Target, Dopa 4,5-dioxygenase family (possibly one domain of the protein): MDEEQCCTVLPVLDRDPDEGYPGSGSLGKNPTRNDRMTDTSPARDINPACIRYYHAHLYYEDAAGLAAARQLAEAAAARFELRVGRFHEKPVGPHPKWSCQLSFAPEHFGKIVPWLALNRGELDIFVHLGTDDDLFDHTQGVIWLGHSHPLDLSGFTADT

Starting nanobody, residues numbered sequentially along each chain: QVQLVESGGGLVQAGGSLRLSCTASGRSISNFPLAWFRQAPGKEREFLATVLKSDGSTYYMDSVKGRFTISRDKGKNTVYLQMDSLKPEDTAVYYCTAVLVTDGTERYWGQGTQVTVSS

In silico complex, binder last:
């Protein structure tokens, strides 16, 4: 069934995805999407071929963090095929901190993400999938390197 | 616009050495990170070494660490890869690359230079 999930793919790096993150508010969360532990359930088998790209958002909150993020992004861009976005100096979109987006294709995940985990220093990094479902990508499709932070998810319902 | 031209490849016996050069034109190499990659037949292009513009730090793939050395000469606008203790598995086309990270990312690749290590 994998072909149909990937037949029509939106552009991976459509128009600087750092823009147009409306909203604020926090997913203070619930945790318990797994509350039905006794209920069930069959293993899910969603095919990873539906993943069209990854984003890794480098989080920082002051000038020292910004300098570290620039150096990490430079090092990553020298090694890997990825795109470095703008270094924001205010929260944008769902992000509770200042951030810079790294964008890369799925075939590079196994090299880039471990390298970021090993080289991030004190920076927290929010990694997420790129599928057709932005809300899924920012809730279930997430990988945190370092500490996790609540996101403002209100903007993902505005594009429907 | 940056153009990169590699040179210095050739045929060498195992255990030998080569020095690759990559000369840039259009912009100064002191203003962006530089890296070497290689691609063996039928394989994906792989990272070898980089020198960062920010602090001049160098990093190497583990399989070449201690055998390969990246360096640059700003006056000649050239980056080098000194390759020592060459092995047959080092046979590949070697590419240099430059990445400009300003507002977005621009990547430039050379045409490549062939290195062949005979046993």
């Amino acid at each position: 069934m994998d072909e149909e999930q990937c037949c029509t793919v939106l552009p991976v790096l459509d128009r600087d995805p750092d823009e147009g993150y409306p909203g604020s508010g926090s997913l203070g969360k619930n945790p318990t999407r797994n509350d039905r532990m006794t209920d069930t359930s069959p293993a899910r088998d969603i095919n990873p071929a539906c993943i069209r790209y990854y984003h890794a958002h480098l989080y920082y909150e002051d000038a020292a963090g910004l300098a570290a993020a620039r150096q990490l992004a430079e090092a990553a861009a020298a090694r890997f095929e990825l795109r470095v976005g703008r270094f924001h100096e205010k929260p944008v979109g769902p992000h509770p901190k200042w951030s810079c987006q790294l964008s890369f294709a799925p075939e590079h995940f196994g090299k880039i993400v471990p390298w970021l985990a090993l080289n991030r220093g004190e920076l927290d990094i929010f990694v997420h999938l790129g599928t057709d479902d932005d809300l899924f990508d920012h809730t279930q499709g997430v990988i945190w390197l370092g500490h996790s932070h609540p996101l403002d998810l209100s903007g993902f319902t505005a594009d429907t | 616009q940056v153009q990169l031209v590699e040179s210095g490849g050739g045929l060498v016996q195992a255990g030998g050495s080569l020095r690759l050069s990559c000369t840039a034109s259009g912009r100064s190499i002191s203003n962006f990170p530089l890296a070497w990659f290689r691609q063996a037949p039928g394989k994906e292009r792989e990272f070898l070494a980089t020198v960062l513009k920010s602090d001049g730090s160098t990093y190497y793939m583990d399989s070449v660490k201690g055998r390969f050395t990246i360096s640059r000469d700003k006056g000649k606008n050239t980056v080098y890869l000194q390759m020592d203790s060459l092995k047959p598995e080092d046979t590949a086309v070697y590419y240099c690359t430059a990445v400009l990270v300003t507002d977005g990312t621009e990547r430039y690749w050379g045409q490549g230079t062939q290195v062949t290590v005979s046993s």

All structures and outcomes in this note are computed; any change in binding is predicted and has not been measured.

### Trial 1: p.Gly104Tyr

The first mutation, p.Gly104Tyr, falls in CDR3 of the nanobody and is predicted to be tolerated, with binding about the same as in the starting design. Gly104 makes only marginal contact with target Val84. Tyr104 is large and aromatic, yet it only grazes target Arg83. In the same model, binder Asp103 loses its salt bridge with target Arg86. The near-neutral result suggests that neither the weak new contact nor the lost ion pair counts for much here, though the two changes cannot be separated. The starting design stays the baseline.

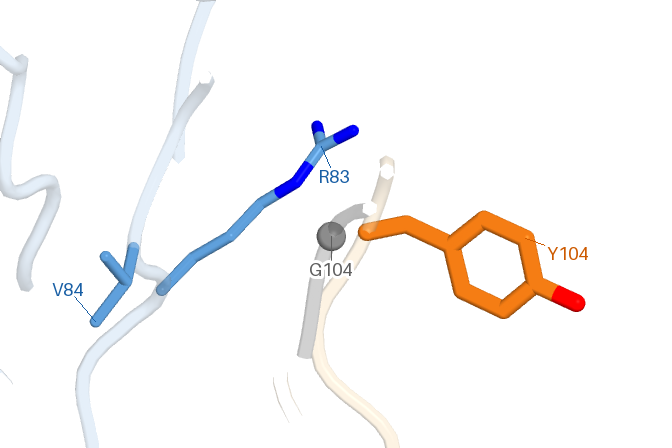
Close-up of p.Gly104Tyr, with the old side chain in gray, the new one in orange, and target residues Arg83 and Val84 in blue. These views use one predicted model apiece and draw its polar contacts as dashes; only those that persist from model to model count as bonds in the text.

### Trial 2: p.Arg107Ala

Near the end of CDR3, p.Arg107Ala is predicted to be damaging. In the baseline, the Arg107 side chain hydrogen-bonds to the target backbone at Ala77 and Phe80, which ties the end of the loop to two points on the target. Alanine has no polar group with which to replace those bonds, and the model does not place Ala107 reliably against the target. The likely reason for the poorer prediction is the loss of this hydrogen bonding. The mutation is not carried forward.

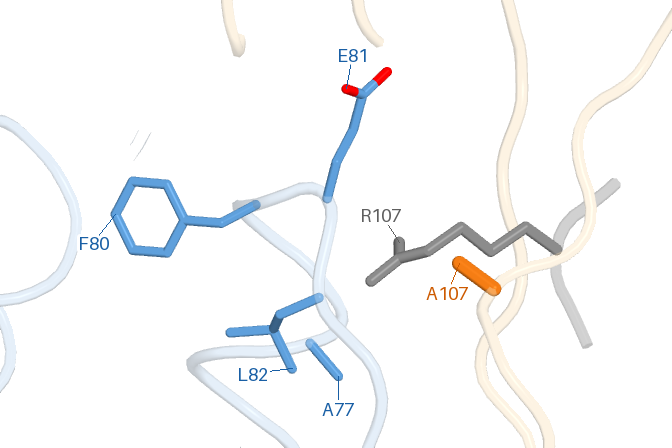
Close-up of p.Arg107Ala, with target residues Ala77, Phe80, Glu81 and Leu82.

### Trial 3: p.Tyr59Phe

Residue 59 lies at the end of CDR2, and p.Tyr59Phe removes only a hydroxyl group. It is predicted to be tolerated. Tyr59 has no more than a slight contact with target Arg79, and Phe59 has no contact that the model places with confidence. Since the ring remains and only the hydroxyl goes, the result suggests that this hydroxyl adds little to predicted binding. The baseline is unchanged.

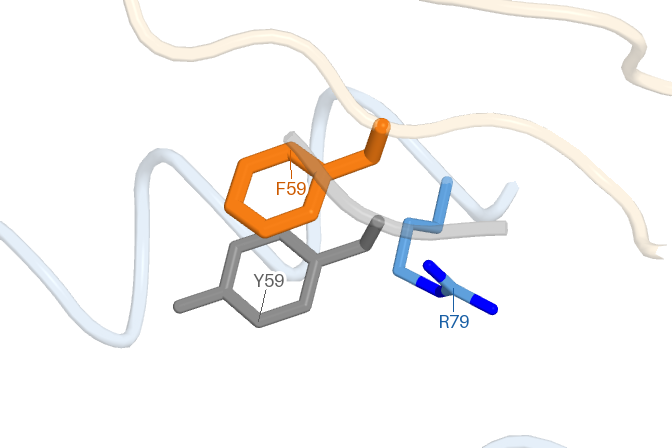
Close-up of p.Tyr59Phe, with target residue Arg79.

### Trial 4: p.Lys53His

Also in CDR2, p.Lys53His is predicted to be advantageous, and it enters the baseline. Lys53 lies against target Glu74 and hydrogen-bonds to it through its own backbone. His53 stays against the same glutamate, but the hydrogen bond now comes from its side chain. Both residues are polar and can suit an acidic neighbor, so charge alone does not explain the preference. A plausible reading is that the side-chain hydrogen bond makes histidine the better partner for Glu74 in this setting.

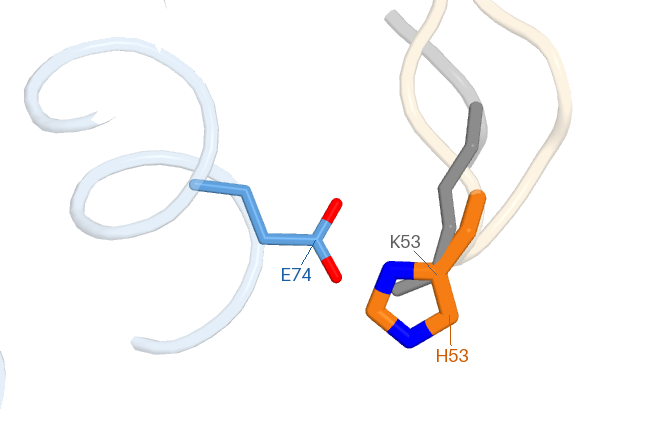
Close-up of p.Lys53His, with target residue Glu74.

### Trial 5: p.Val101Asn

In the middle of CDR3, p.Val101Asn exchanges a nonpolar side chain for a polar one and is predicted to be damaging. Val101 rests against target Val84, a contact between two nonpolar side chains. Asn101 is not positioned with confidence, and no dependable contact takes the place of the old one. The probable cause is polarity: an amide is a poor match for a valine. The baseline keeps Val101.

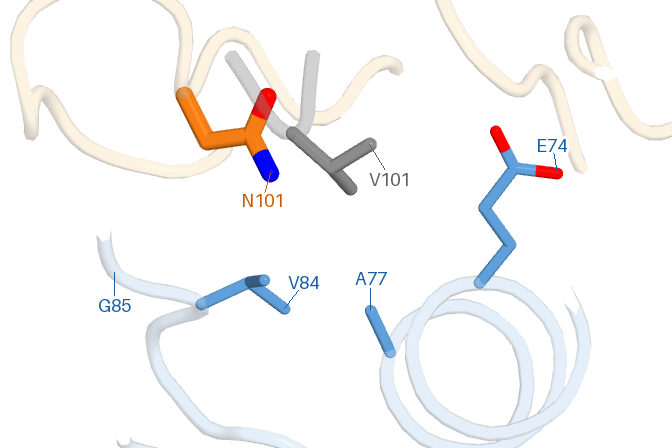
Close-up of p.Val101Asn, with target residues Glu74, Ala77, Val84 and Gly85.

### Trial 6: p.Val101Ile

At the same position, p.Val101Ile keeps the side chain nonpolar and makes it slightly larger. This mutation is predicted to be advantageous and joins p.Lys53His in the baseline. Where Val101 touches target Val84 alone, Ile101 reaches both Val84 and Ala77. The added nonpolar contact probably accounts for the gain. Read together with p.Val101Asn, the result points to a site that favors hydrophobic character and has room for a little more of it.

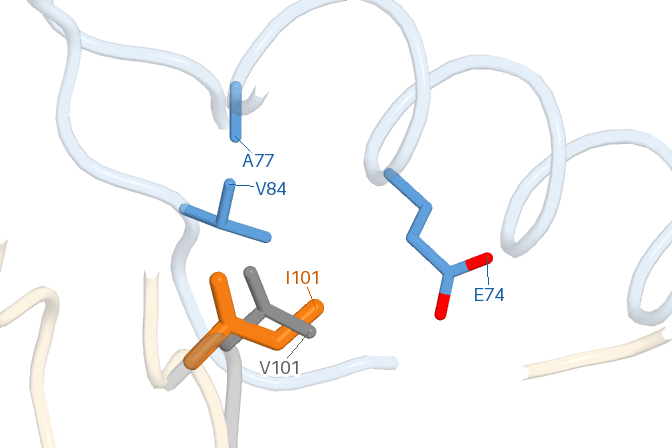
Close-up of p.Val101Ile, with target residues Glu74, Ala77 and Val84.

### Trial 7: p.Gly104Asp

Position 104 in CDR3 is revisited with p.Gly104Asp, which is predicted to be tolerated. In the current baseline Gly104 has no lasting contact with the target. Asp104 brings a negative charge and forms a salt bridge with target Arg83, yet predicted binding hardly moves. The contacts do not show why the new ion pair brings no benefit. As with p.Gly104Tyr, a new side chain at this position is accepted without improving the design, and glycine remains in the baseline.

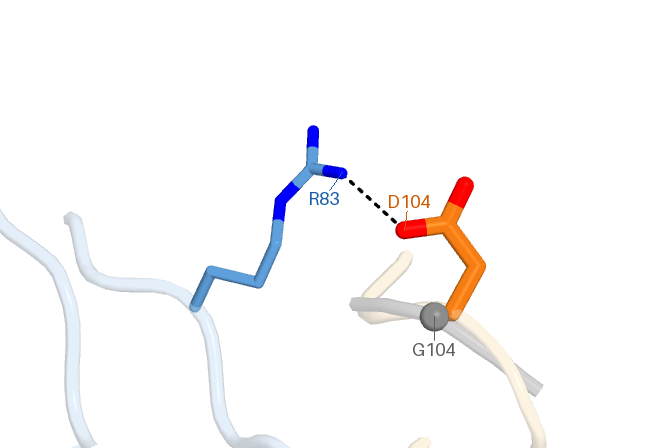
Close-up of p.Gly104Asp, with target residue Arg83.

### Trial 8: p.Thr105Ile

One residue further along CDR3, p.Thr105Ile is predicted to be severely damaging. Thr105 does two things in the baseline: it lies against target Arg83, and its side chain hydrogen-bonds to the backbone of target Val84. Isoleucine has a similar branched shape but no hydroxyl, so it cannot make that hydrogen bond, and the model gives Ile105 no dependable placement. Loss of the polar group is the likely reason for the large predicted drop. Thr105 is retained.

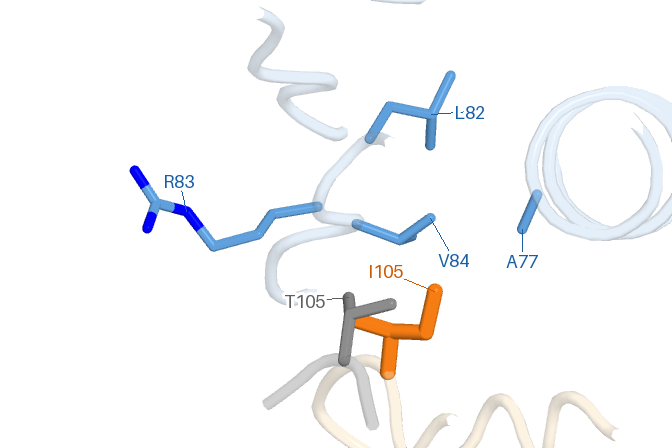
Close-up of p.Thr105Ile, with target residues Ala77, Leu82, Arg83 and Val84.

### Trial 9: p.Leu52Tyr

In CDR2, p.Leu52Tyr puts a bulky aromatic side chain in place of a medium-sized aliphatic one, and it is predicted to be severely damaging. Leu52 sits against target Glu74 and Ala75. Tyr52 has no confidently modeled contact with either. The simplest inference is that the larger side chain does not fit where leucine does, although the added hydroxyl could also play a part. The baseline keeps Leu52.

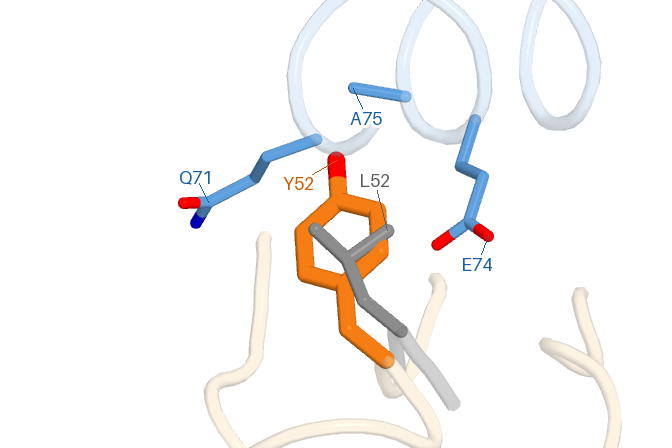
Close-up of p.Leu52Tyr, with target residues Gln71, Glu74 and Ala75.

### Trial 10: p.Ser54Arg

Still in CDR2, p.Ser54Arg is predicted to be tolerated, despite a considerable rearrangement of contacts. Ser54 hydrogen-bonds to target Glu74 through both its backbone and its side chain. Arg54 instead forms a salt bridge with Glu74, but it also lies close to target Arg70, which carries the same positive charge. Elsewhere, binder Ser57 gains a hydrogen bond to target Gln71, while binder His53 loses its hydrogen bonds to Glu74. These gains and losses may roughly offset one another. Ser54 stays in the baseline.

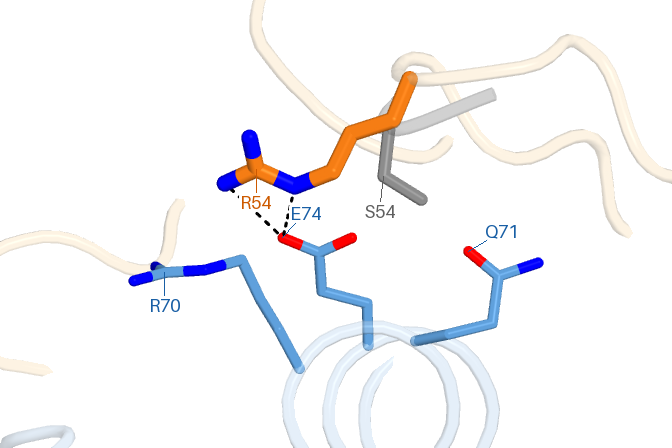
Close-up of p.Ser54Arg, with target residues Arg70, Gln71 and Glu74.

### Trial 11: p.Asp55Ser

The neighboring CDR2 mutation, p.Asp55Ser, is also predicted to be tolerated. Asp55 hydrogen-bonds to target Gln71; Ser55 keeps a hydrogen bond to that residue and rests against it as well. Gln71 is uncharged, which may be why a neutral polar side chain serves about as well as an acidic one. Binder His53 loses its side-chain hydrogen bond and its close contact with target Glu74 in this model, so the local gain comes with a loss nearby. The baseline does not change.

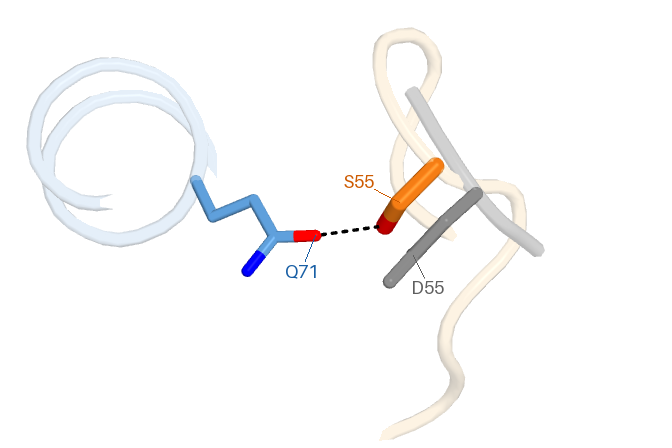
Close-up of p.Asp55Ser, with target residue Gln71.

### Trial 12: p.Leu52Phe

A second aromatic residue is tried at position 52. Like p.Leu52Tyr, p.Leu52Phe is predicted to be severely damaging. The contacts of Leu52 with target Glu74 and Ala75 are again not replaced by any that the model supports with confidence. Phenylalanine has no hydroxyl, so an unfavorable polar group cannot be the whole explanation for the two results. The bulk of the aromatic ring is the more likely problem. Leu52 remains.

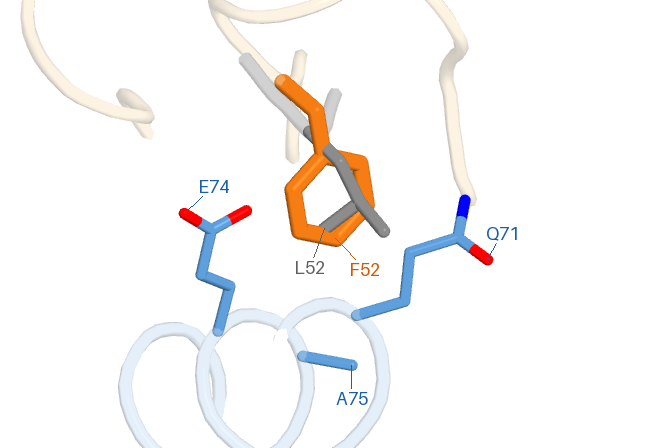
Close-up of p.Leu52Phe, with target residues Gln71, Glu74 and Ala75.

### Trial 13: p.Thr105Ser

Back in CDR3, p.Thr105Ser retains the hydroxyl of threonine but removes its methyl group. It is predicted to be damaging. Ser105 still hydrogen-bonds to the backbone of target Val84, gains a backbone-to-backbone hydrogen bond with the same residue, and rests against it. What disappears is the contact between Thr105 and target Arg83. The hydroxyl therefore seems insufficient by itself, and the missing methyl group probably matters too. Thr105 is kept.

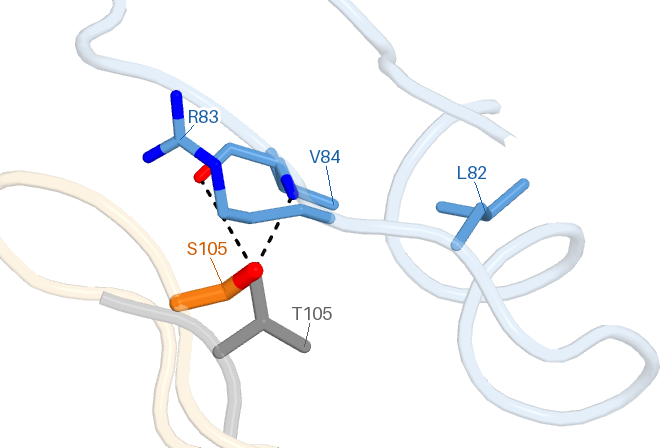
Close-up of p.Thr105Ser, with target residues Leu82, Arg83 and Val84.

### Trial 14: p.Pro33Thr

The only CDR1 mutation in the series, p.Pro33Thr, is predicted to be strongly advantageous and becomes part of the baseline. Pro33 has just a faint contact with target Glu74, whereas Thr33 hydrogen-bonds to it. Threonine brings a hydroxyl that proline lacks, and this suits an acidic partner. Meanwhile binder His53 loses its side-chain hydrogen bond to Glu74 and its close contact there. The new bond at position 33 is a reasonable explanation for the gain, but the contacts alone do not account for its size.

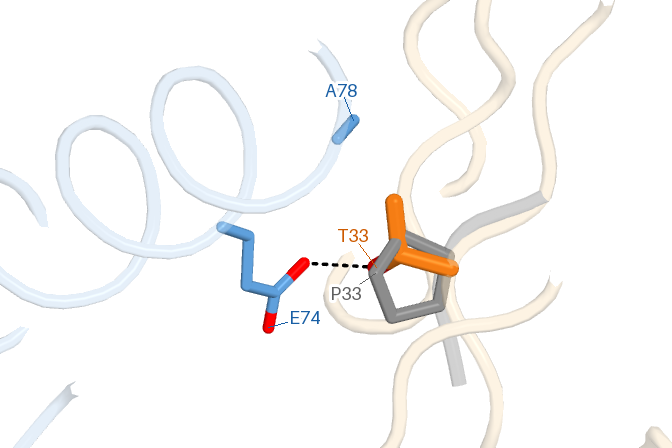
Close-up of p.Pro33Thr, with target residues Glu74 and Ala78.

### Trial 15: p.Thr105Leu

Position 105 is tested once more with p.Thr105Leu, which is predicted to be damaging. Leu105 lies against target Val84, but it gives up both the side-chain hydrogen bond to the Val84 backbone and the contact with target Arg83. A nonpolar contact evidently does not make up for what threonine provides, most likely because leucine has no hydroxyl. The baseline keeps Thr105.

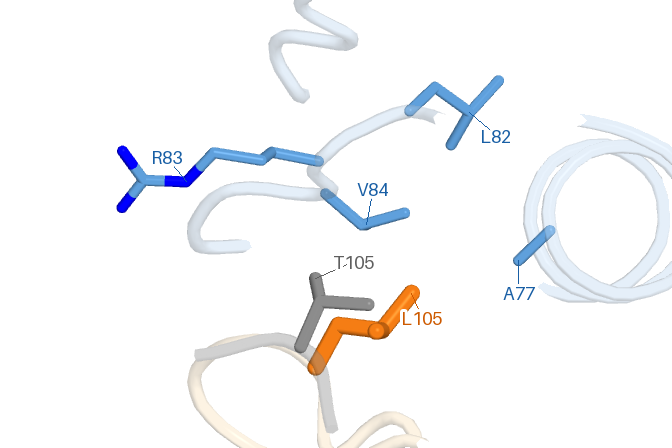
Close-up of p.Thr105Leu, with target residues Ala77, Leu82, Arg83 and Val84.

### Final design

The overall best is the baseline after trial 14, which carries p.Pro33Thr/p.Lys53His/p.Val101Ile. Its predicted binding is far better than that of the starting design, and its modeled interface is moderately confident.

Final nanobody: QVQLVESGGGLVQAGGSLRLSCTASGRSISNFTLAWFRQAPGKEREFLATVLHSDGSTYYMDSVKGRFTISRDKGKNTVYLQMDSLKPEDTAVYYCTAVLITDGTERYWGQGTQVTVSS

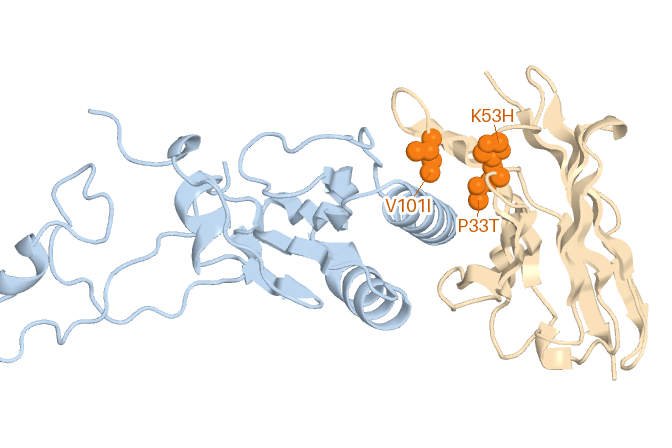
The whole final complex, with the target in pale blue, the binder in pale orange, and the side chains that differ from the starting design as orange spheres.

### What this target wants from a binder

The predictions favor a polar CDR1 and CDR2 surface around target Glu74. Threonine is preferred to proline at position 33, and histidine to lysine at position 53. In the final model His53 reaches Glu74 through its backbone, so the value of its side chain is less certain once Thr33 is present. Positions 54 and 55 are more permissive: Arg54 and Ser55 are both accepted, each with a polar contact to the target.

Position 52 calls for leucine over the aromatic residues tried, and both tyrosine and phenylalanine are best avoided. Position 101 calls for a nonpolar side chain near target Val84, with isoleucine favored over valine and asparagine disfavored.

Thr105 appears to need both its hydroxyl and its methyl group, since serine, isoleucine and leucine are all predicted to weaken binding. Arg107 should keep its side-chain hydrogen bonds to the target backbone; alanine, the only replacement tried, loses them. Positions 59 and 104 offer freedom but no predicted gain so far. A new salt bridge is no guarantee of improvement either, as Asp104 and Arg54 both show.